Client: What surface does the binder cover on this target, a Streptomyces DNA primase/polymerase bifunctional N-terminal domain-containing protein?

The target sequence: MLPAAQLASRPLNVKVGADFDIVVLPEEQARKAVDALAHCRPHPIGAAMARRSEWVLFLPPGSGLGAQWPTPARHFDSGTLQVPPLLTVCEEPRWVRLGNTVHGGRAYTAPLVLHPLLPLLG

The starting binder: MELTNPKEFKAKDDKGNVTLIERVKFPDKEEIKKAFQEVLNSKDGSYKKFQEFLKVLLKFIKKYGKDSPIKVEFEEIENN

Here is the predicted structure of the unmutated complex.
Amino acid sequence: MLPAAQLASRPLNVKVGADFDIVVLPEEQARKAVDALAHCRPHPIGAAMARRSEWVLFLPPGSGLGAQWPTPARHFDSGTLQVPPLLTVCEEPRWVRLGNTVHGGRAYTAPLVLHPLLPLLG
Amino acid sequence: MELTNPKEFKAKDDKGNVTLIERVKFPDKEEIKKAFQEVLNSKDGSYKKFQEFLKVLLKFIKKYGKDSPIKVEFEEIENN
Repeated sequence: MLPAAQLASRPLNVKVGADFDIVVLPEEQARKAVDALAHCRPHPIGAAMARRSEWVLFLPPGSGLGAQWPTPARHFDSGTLQVPPLLTVCEEPRWVRLGNTVHGGRAYTAPLVLHPLLPLLG
Repeated sequence: MELTNPKEFKAKDDKGNVTLIERVKFPDKEEIKKAFQEVLNSKDGSYKKFQEFLKVLLKFIKKYGKDSPIKVEFEEIENN
């Protein structure tokens, strides 16, 4: 589970597709999406971690089966993701947004908001 | 339960100007897959209507920045 990995003392490999799917997109596009939704409550973009010049966003499981995500975004519903603890000694990967872990849904990014927004960000 | 397809959008700032409201349900895992695909492929126009709302939101953000008169509230609707 994502909250348990955030509280771990070392990076954990977490299965993608079980408790969450992911969308990977360039950092610039991710920041534009966050800014575009700045006046939305609750914020539709949830937890995010950064690596290399990309952000990894966490979606409810099953959020993209059969759907095409707009380039350059890439959706994954399987595989393994190395998730850093909140108190990491390295800058990559690192957390850039911390979701509300009290309710798992708030940690997730809303796919029905993100998907139609991405083509509009250019 | 099911993804809500909002019939109308309302936007209202702190001074009583129009407020846009969008509701998103988060059904269970298997219903998310089905519902997401149905919304993406739907001919009822819900995806396009929401995308048009996003265009309006982006226009306000570009014009006003942090002083934007728009407030947007998303409501999570639980499954029954």

Consultant: The site spans two helical stretches, around target Ala36 and from Pro111 to Leu120, plus nearby loops that include His39, Cys40 and Arg41. Every structure and binding outcome here is computed, and none is measured. The starting binder, our first baseline, has no reliable docking position.

Client: How does V39M/L54Y/V72I fare, in the binder's two helices and third strand?

Consultant: It ranks lower. All three side chains grow, but neither version docks convincingly, so contacts cannot say why.

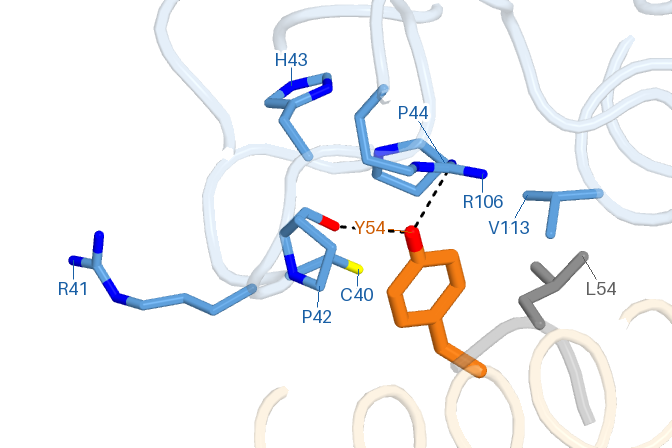
L54Y near target Cys40, Arg41 and Val113, with the old binder overlaid on the new pose, the old side chain gray, the new orange and target residues blue. Only one of the repeated predictions is pictured each time, with dashes for its possible hydrogen bonds; the text follows the consensus of the predictions, so the two can differ.

Client: And K33Q/F50Y/E76Q, in those same segments?

Consultant: Predicted binding is reduced. Removing two charges and adding a hydroxyl leaves the placement uncertain.

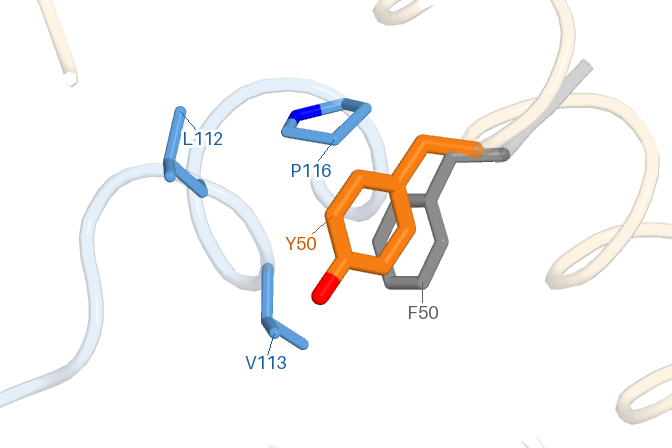
F50Y beside target Leu112, Val113 and Pro116.

Client: What about K29F/K66A, in the loops?

Consultant: This mutant ranks lower. Two lysines become nonpolar, and no dependable interface emerges.

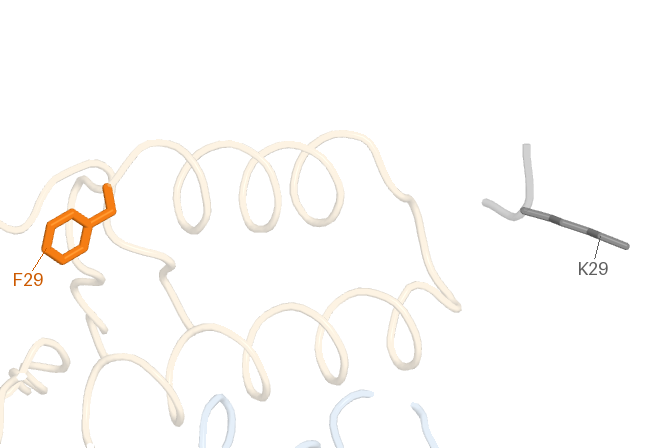
K29F, with the old binder overlaid on the new pose and no target residue nearby.

Client: K25Y/K29D, in the second strand and following loop?

Consultant: Predicted affinity is lower. The binder becomes more negative but still has no settled position.

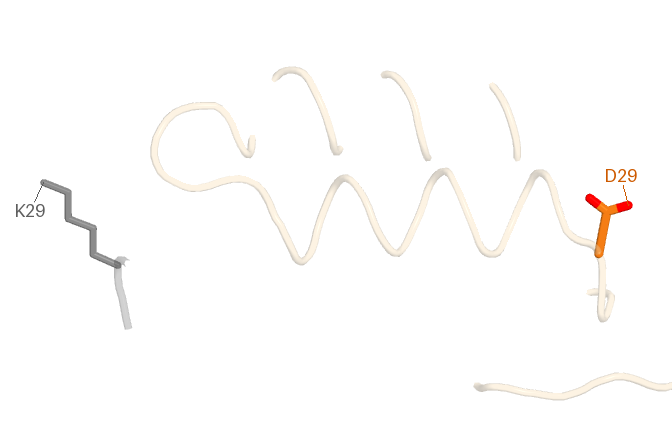
K29D, with the old binder overlaid on the new pose and no target residue in range.

Client: What does K33R/L58I/I70T do, across both helices and a loop?

Consultant: It is predicted to diminish binding. Docking remains too uncertain to suggest a cause.

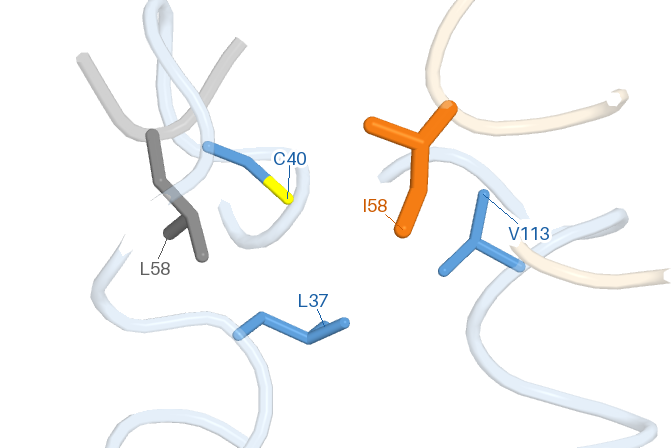
L58I near target Leu37, Cys40 and Val113, with the old binder overlaid on the new pose.

Client: And F26W/Y47F/L54Y, in a loop and the second helix?

Consultant: It ranks lower. These aromatic substitutions yield no trustworthy pose, so we keep the starting sequence.

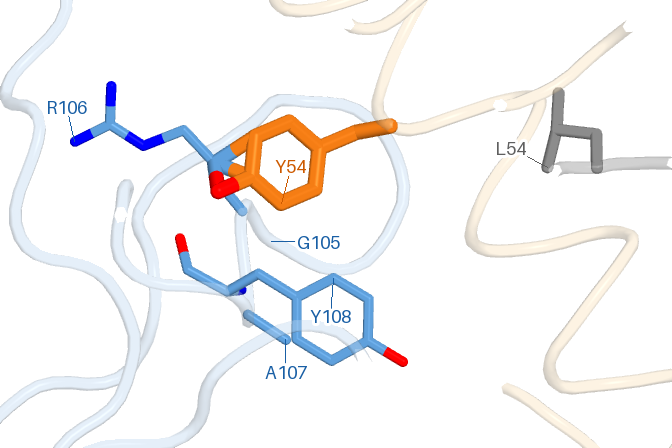
L54Y near target Arg106 and Tyr108, with the old binder overlaid on the new pose.

Client: What about L57Y/I61L, both in the second helix?

Consultant: Predicted binding is greatly improved, and this becomes the baseline. A defined pose appears: binder Tyr57 hydrogen-bonds to the backbone of target Ala36 and His39 and rests against His39, while binder Leu61 packs against both. A tyrosine can reach backbone groups with its hydroxyl, which leucine lacks. That may help anchor the helix, though the two mutations cannot be credited separately.

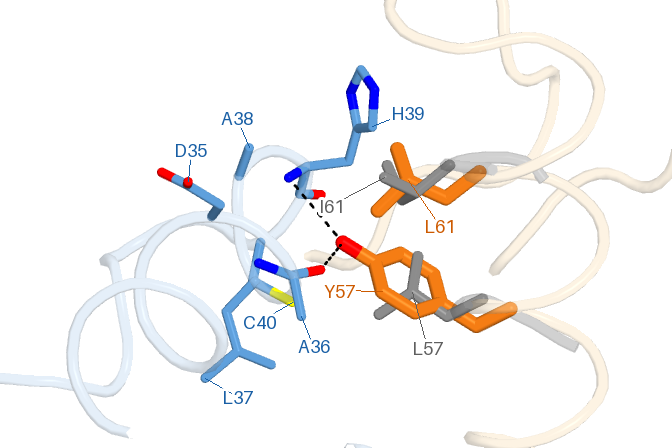
L57Y/I61L beside target Ala36, His39 and Cys40.

Client: How does K71Q/V72E do, in the third strand?

Consultant: It ranks far lower, and the defined pose dissolves. In the baseline, binder Lys71 hydrogen-bonds to target His39, while binder Val72 pairs backbones with His39 and Arg41 and touches Cys40. A glutamate may be costly in that snug setting, although Lys71 changes too.

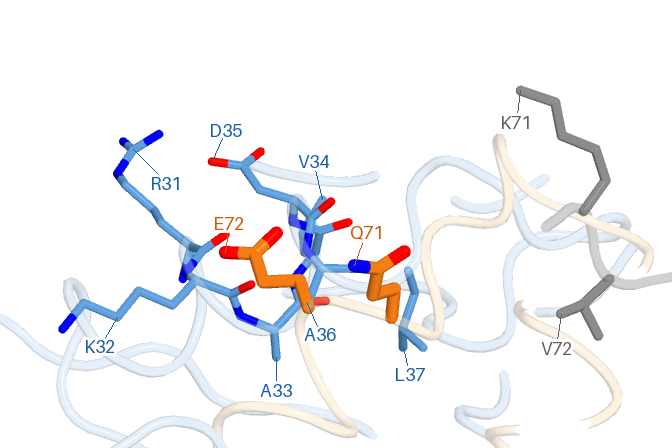
K71Q/V72E overlaid on the earlier pose, near target Asp35, Ala36 and Leu37.

Client: And F50I alone, in the second helix?

Consultant: Predicted affinity is lower. Binder Phe50 lies against target Val113 and Pro116, whereas isoleucine only grazes Leu112 and Pro116. The pose moves, separating binder Phe36 from target His115 and binder Leu54 from target Leu120. The broad ring probably fills this nonpolar patch better.

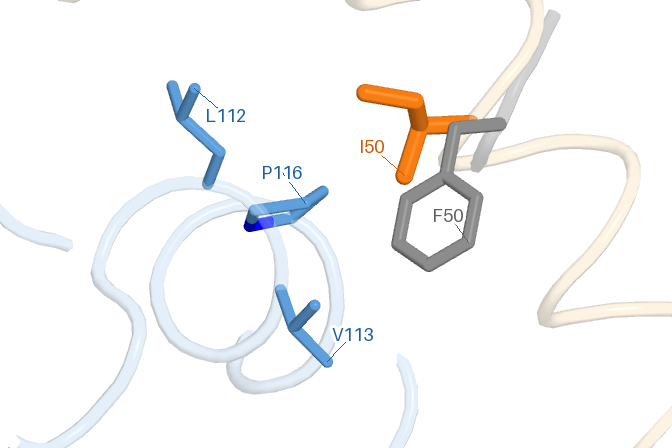
F50I beside target Leu112, Val113 and Pro116.

Client: What about K29L/F74W, in a loop and the third strand?

Consultant: Predicted binding is sharply reduced, with no credible pose left. Binder Lys29 touches target Pro61 in the baseline, and binder Phe74 nestles among target Cys40, Pro44 and Val113, pairing backbones with Arg41. Tryptophan may be too large there, but its effect is not isolated.

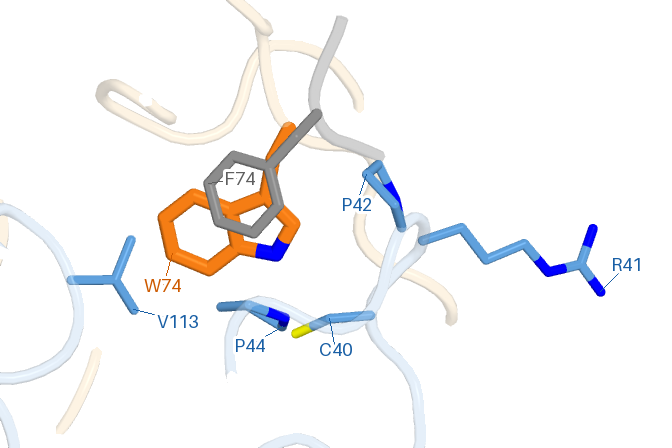
F74W among target Cys40, Arg41, Pro44 and Val113.

Client: T19I/E22A/E78K, in the second strand and the tail?

Consultant: This ranks far higher and is our new baseline. Binder Ile19 packs against target Leu112, where threonine has no lasting contact. Positions 22 and 78 make no consistent contact in either version. The pose shifts: binder Phe36 leaves target Ser63, Gly64 and Trp69, while binder Leu20 and Tyr47 reach Leu112, with Tyr47 also bonding to its backbone. Covering that leucine plausibly helps, though the charge changes may contribute.

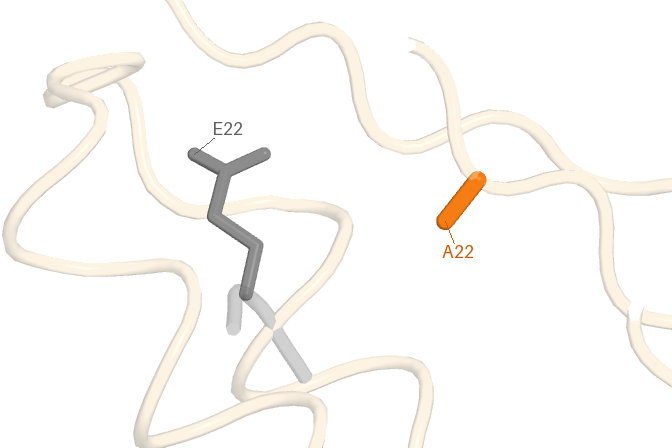
E22A, with the old binder overlaid on the new pose and no target residue nearby.

Client: And L20V, in that same strand?

Consultant: It is predicted to diminish binding. Valine, like leucine, touches target Leu112, but binder Tyr47 moves from Leu112 to target His115, and binder Phe50 loses target Val113. The shorter side chain may fit less fully, though the contacts give no clear cause.

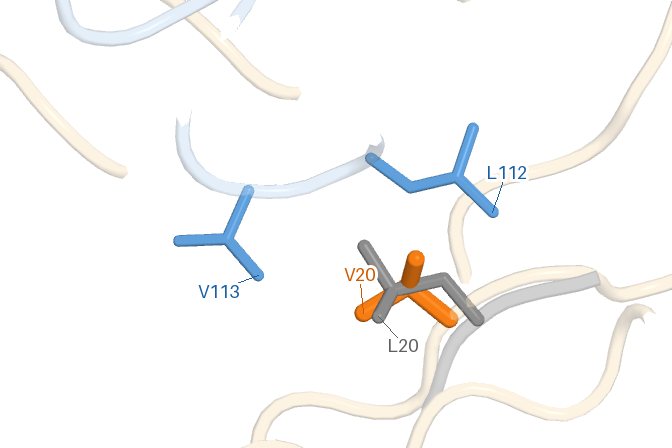
L20V beside target Leu112 and Val113.

Client: What does L58F do, in the second helix?

Consultant: Predicted affinity is much lower. Binder Leu58 meets target Leu117 and Leu120, while phenylalanine leaves both for Ala36. A new hydrogen bond from binder Lys66's backbone to target His39 does not compensate. The rigid ring seems to fit poorly against those leucines.

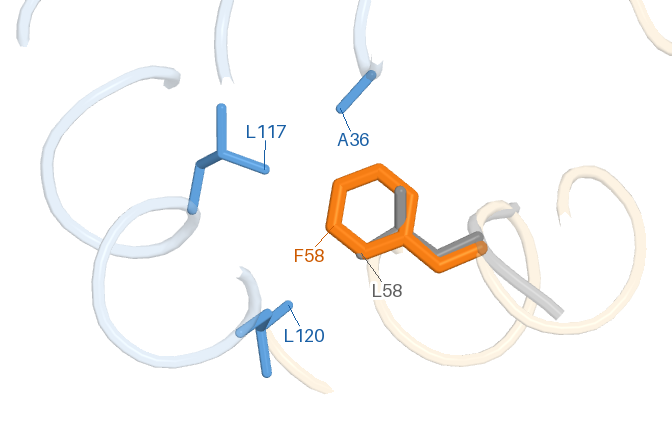
L58F near target Ala36, Leu117 and Leu120.

Client: G65V/E73R, in a loop and the third strand?

Consultant: It ranks far lower, and docking becomes unreliable. Binder Gly65 and Glu73 only brush target His39 and Arg41, respectively. Valine could strain the loop, or the new arginine could repel Arg41.

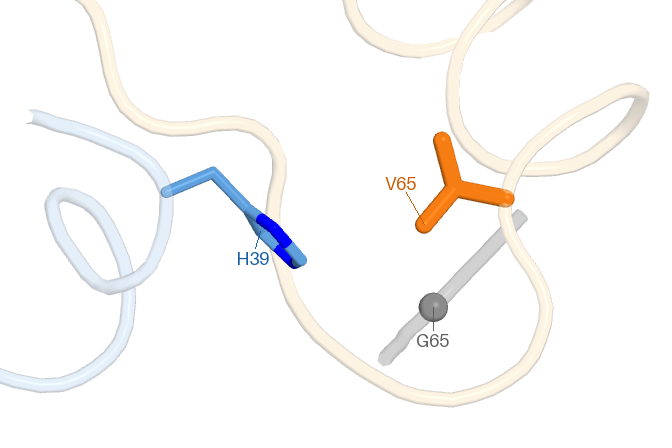
G65V overlaid on the earlier pose, near target His39.

Client: And Y47L/Y57A, both in the second helix?

Consultant: Predicted binding is greatly reduced. Binder Tyr47 bonds to target Leu112's backbone and packs against Leu112 and Pro116. Binder Tyr57 bonds to the backbone of target Ala36 and His39 and lies against His39 and Cys40. Neither replacement keeps a steady contact, and binder Glu76 also loses Leu112. New packing elsewhere apparently cannot make up for losing both rings and their hydroxyls.

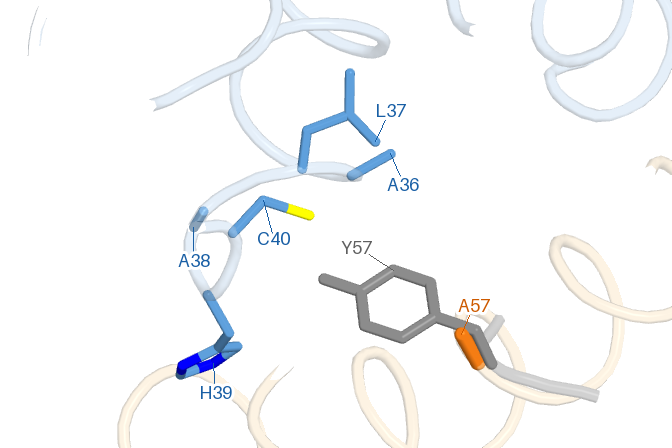
Y57A beside target Ala36, His39 and Cys40.

Client: What about Y57F/V72L, in that helix and the third strand?

Consultant: Predicted binding is essentially unchanged, so the baseline stays. Binder Phe57 loses the tyrosine's hydrogen bonds and just skims target Ala36. Binder Leu72 keeps the backbone pairing with target Arg41, drops the one with His39 and gains packing on Cys40. Binder Tyr47 also turns to target His115. Either the gains offset the losses, or the Tyr57 hydroxyl matters less than it appears to.

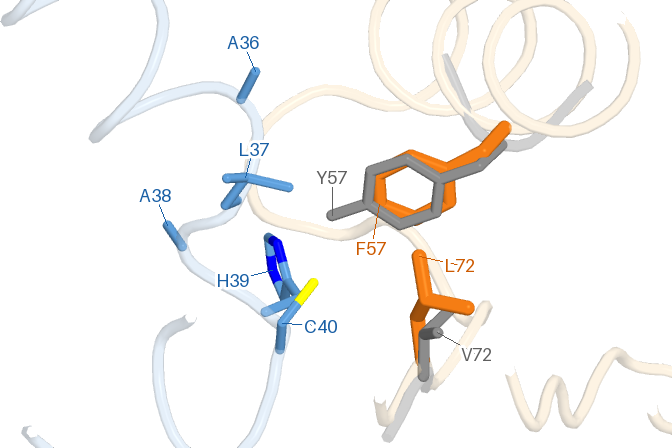
Y57F/V72L near target Ala36, His39 and Cys40.

Client: L20R/I70F, in the second strand and a loop?

Consultant: The pair ranks lower. Binder Arg20 gives up leucine's contact with target Leu112, while position 70 only brushes target His39 either way. The pose shifts, pulling binder Ile19 and Tyr47 off Leu112 and bringing binder Phe36 onto target Trp69, Pro111 and Leu112. A charge probably suits this greasy spot poorly, though I70F may share responsibility.

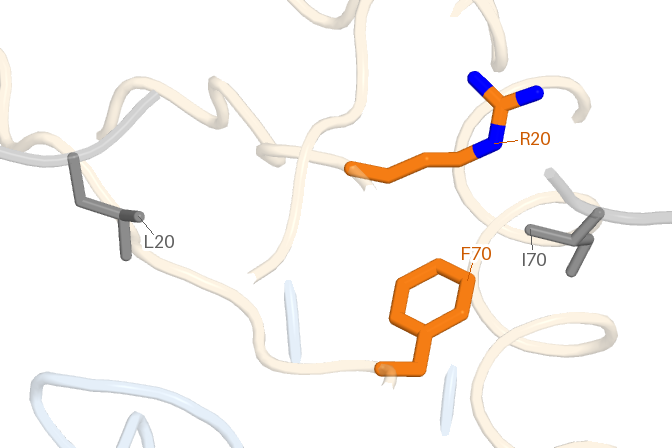
L20R/I70F, with the old binder overlaid on the new pose and no target residue in range.

Client: And K71T, in the third strand?

Consultant: It is predicted to boost binding and is carried forward. Both lysine and threonine make only glancing contact with target His39. Binder Leu20 gains target Val113 as binder Phe50 loses it, and binder Tyr47 trades target Leu112 for hydrogen bonds with His115. Similar rearrangements accompany L20V and Y57F/V72L, so they don't explain the gain. Threonine's preference for strands may help.

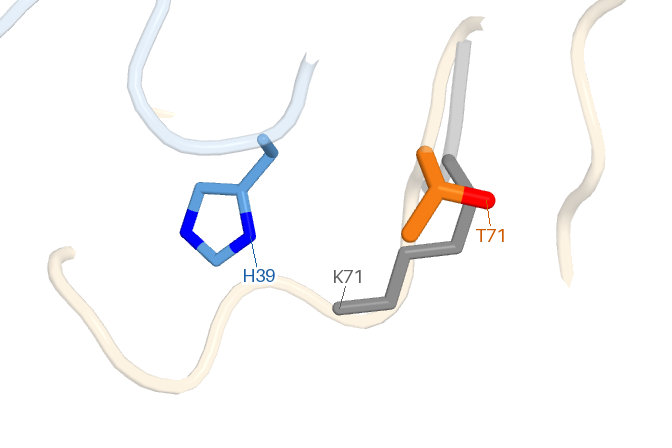
K71T beside target His39.

Client: Which design is best overall?

Consultant: The one carrying T19I/E22A/L57Y/I61L/K71T/E78K, which ranks far higher than the start and has a confidently predicted interface.

Its sequence: MELTNPKEFKAKDDKGNVILIARVKFPDKEEIKKAFQEVLNSKDGSYKKFQEFLKVYLKFLKKYGKDSPITVEFEEIKNN

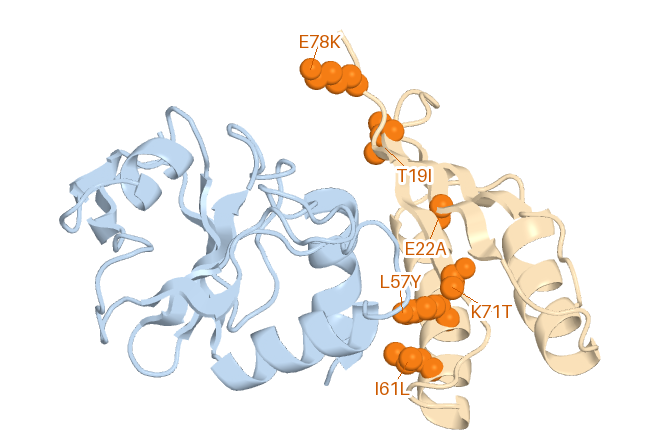
The whole final complex, with the target pale blue, the binder pale orange and side chains that differ from the start as orange spheres.

Client: So what does this target want from a binder?

Consultant: The predictions favor a largely nonpolar helix face with hydrogen bonds alongside. Binder Phe50, Leu54 and Leu58 cover target Pro116, Leu117 and Leu120, with an aromatic ring preferred at 50 and leucine at 58. Binder Tyr47 and Gln51 bond to target His115 and the Pro116 backbone, respectively. Binder Tyr57 and Leu61 cover target Ala36 and His39, although phenylalanine at 57 is tolerated together with Leu72.

They also favor a strand pairing with the backbone of target His39 and Arg41, with threonine at binder position 71, a nonpolar residue at 72 and Phe74 against target Cys40, Pro44 and Val113. Binder Glu76 adds a salt bridge to target Arg106, and binder Ile19 and Leu20 supply hydrophobic cover for target Leu112.

Avoid F50I, L20V and L58F, each predicted to weaken binding alone. The evidence against charges at 20 or 72, tryptophan at 74, G65V/E73R and removing both tyrosine rings comes from combined mutations, so the individual costs remain uncertain.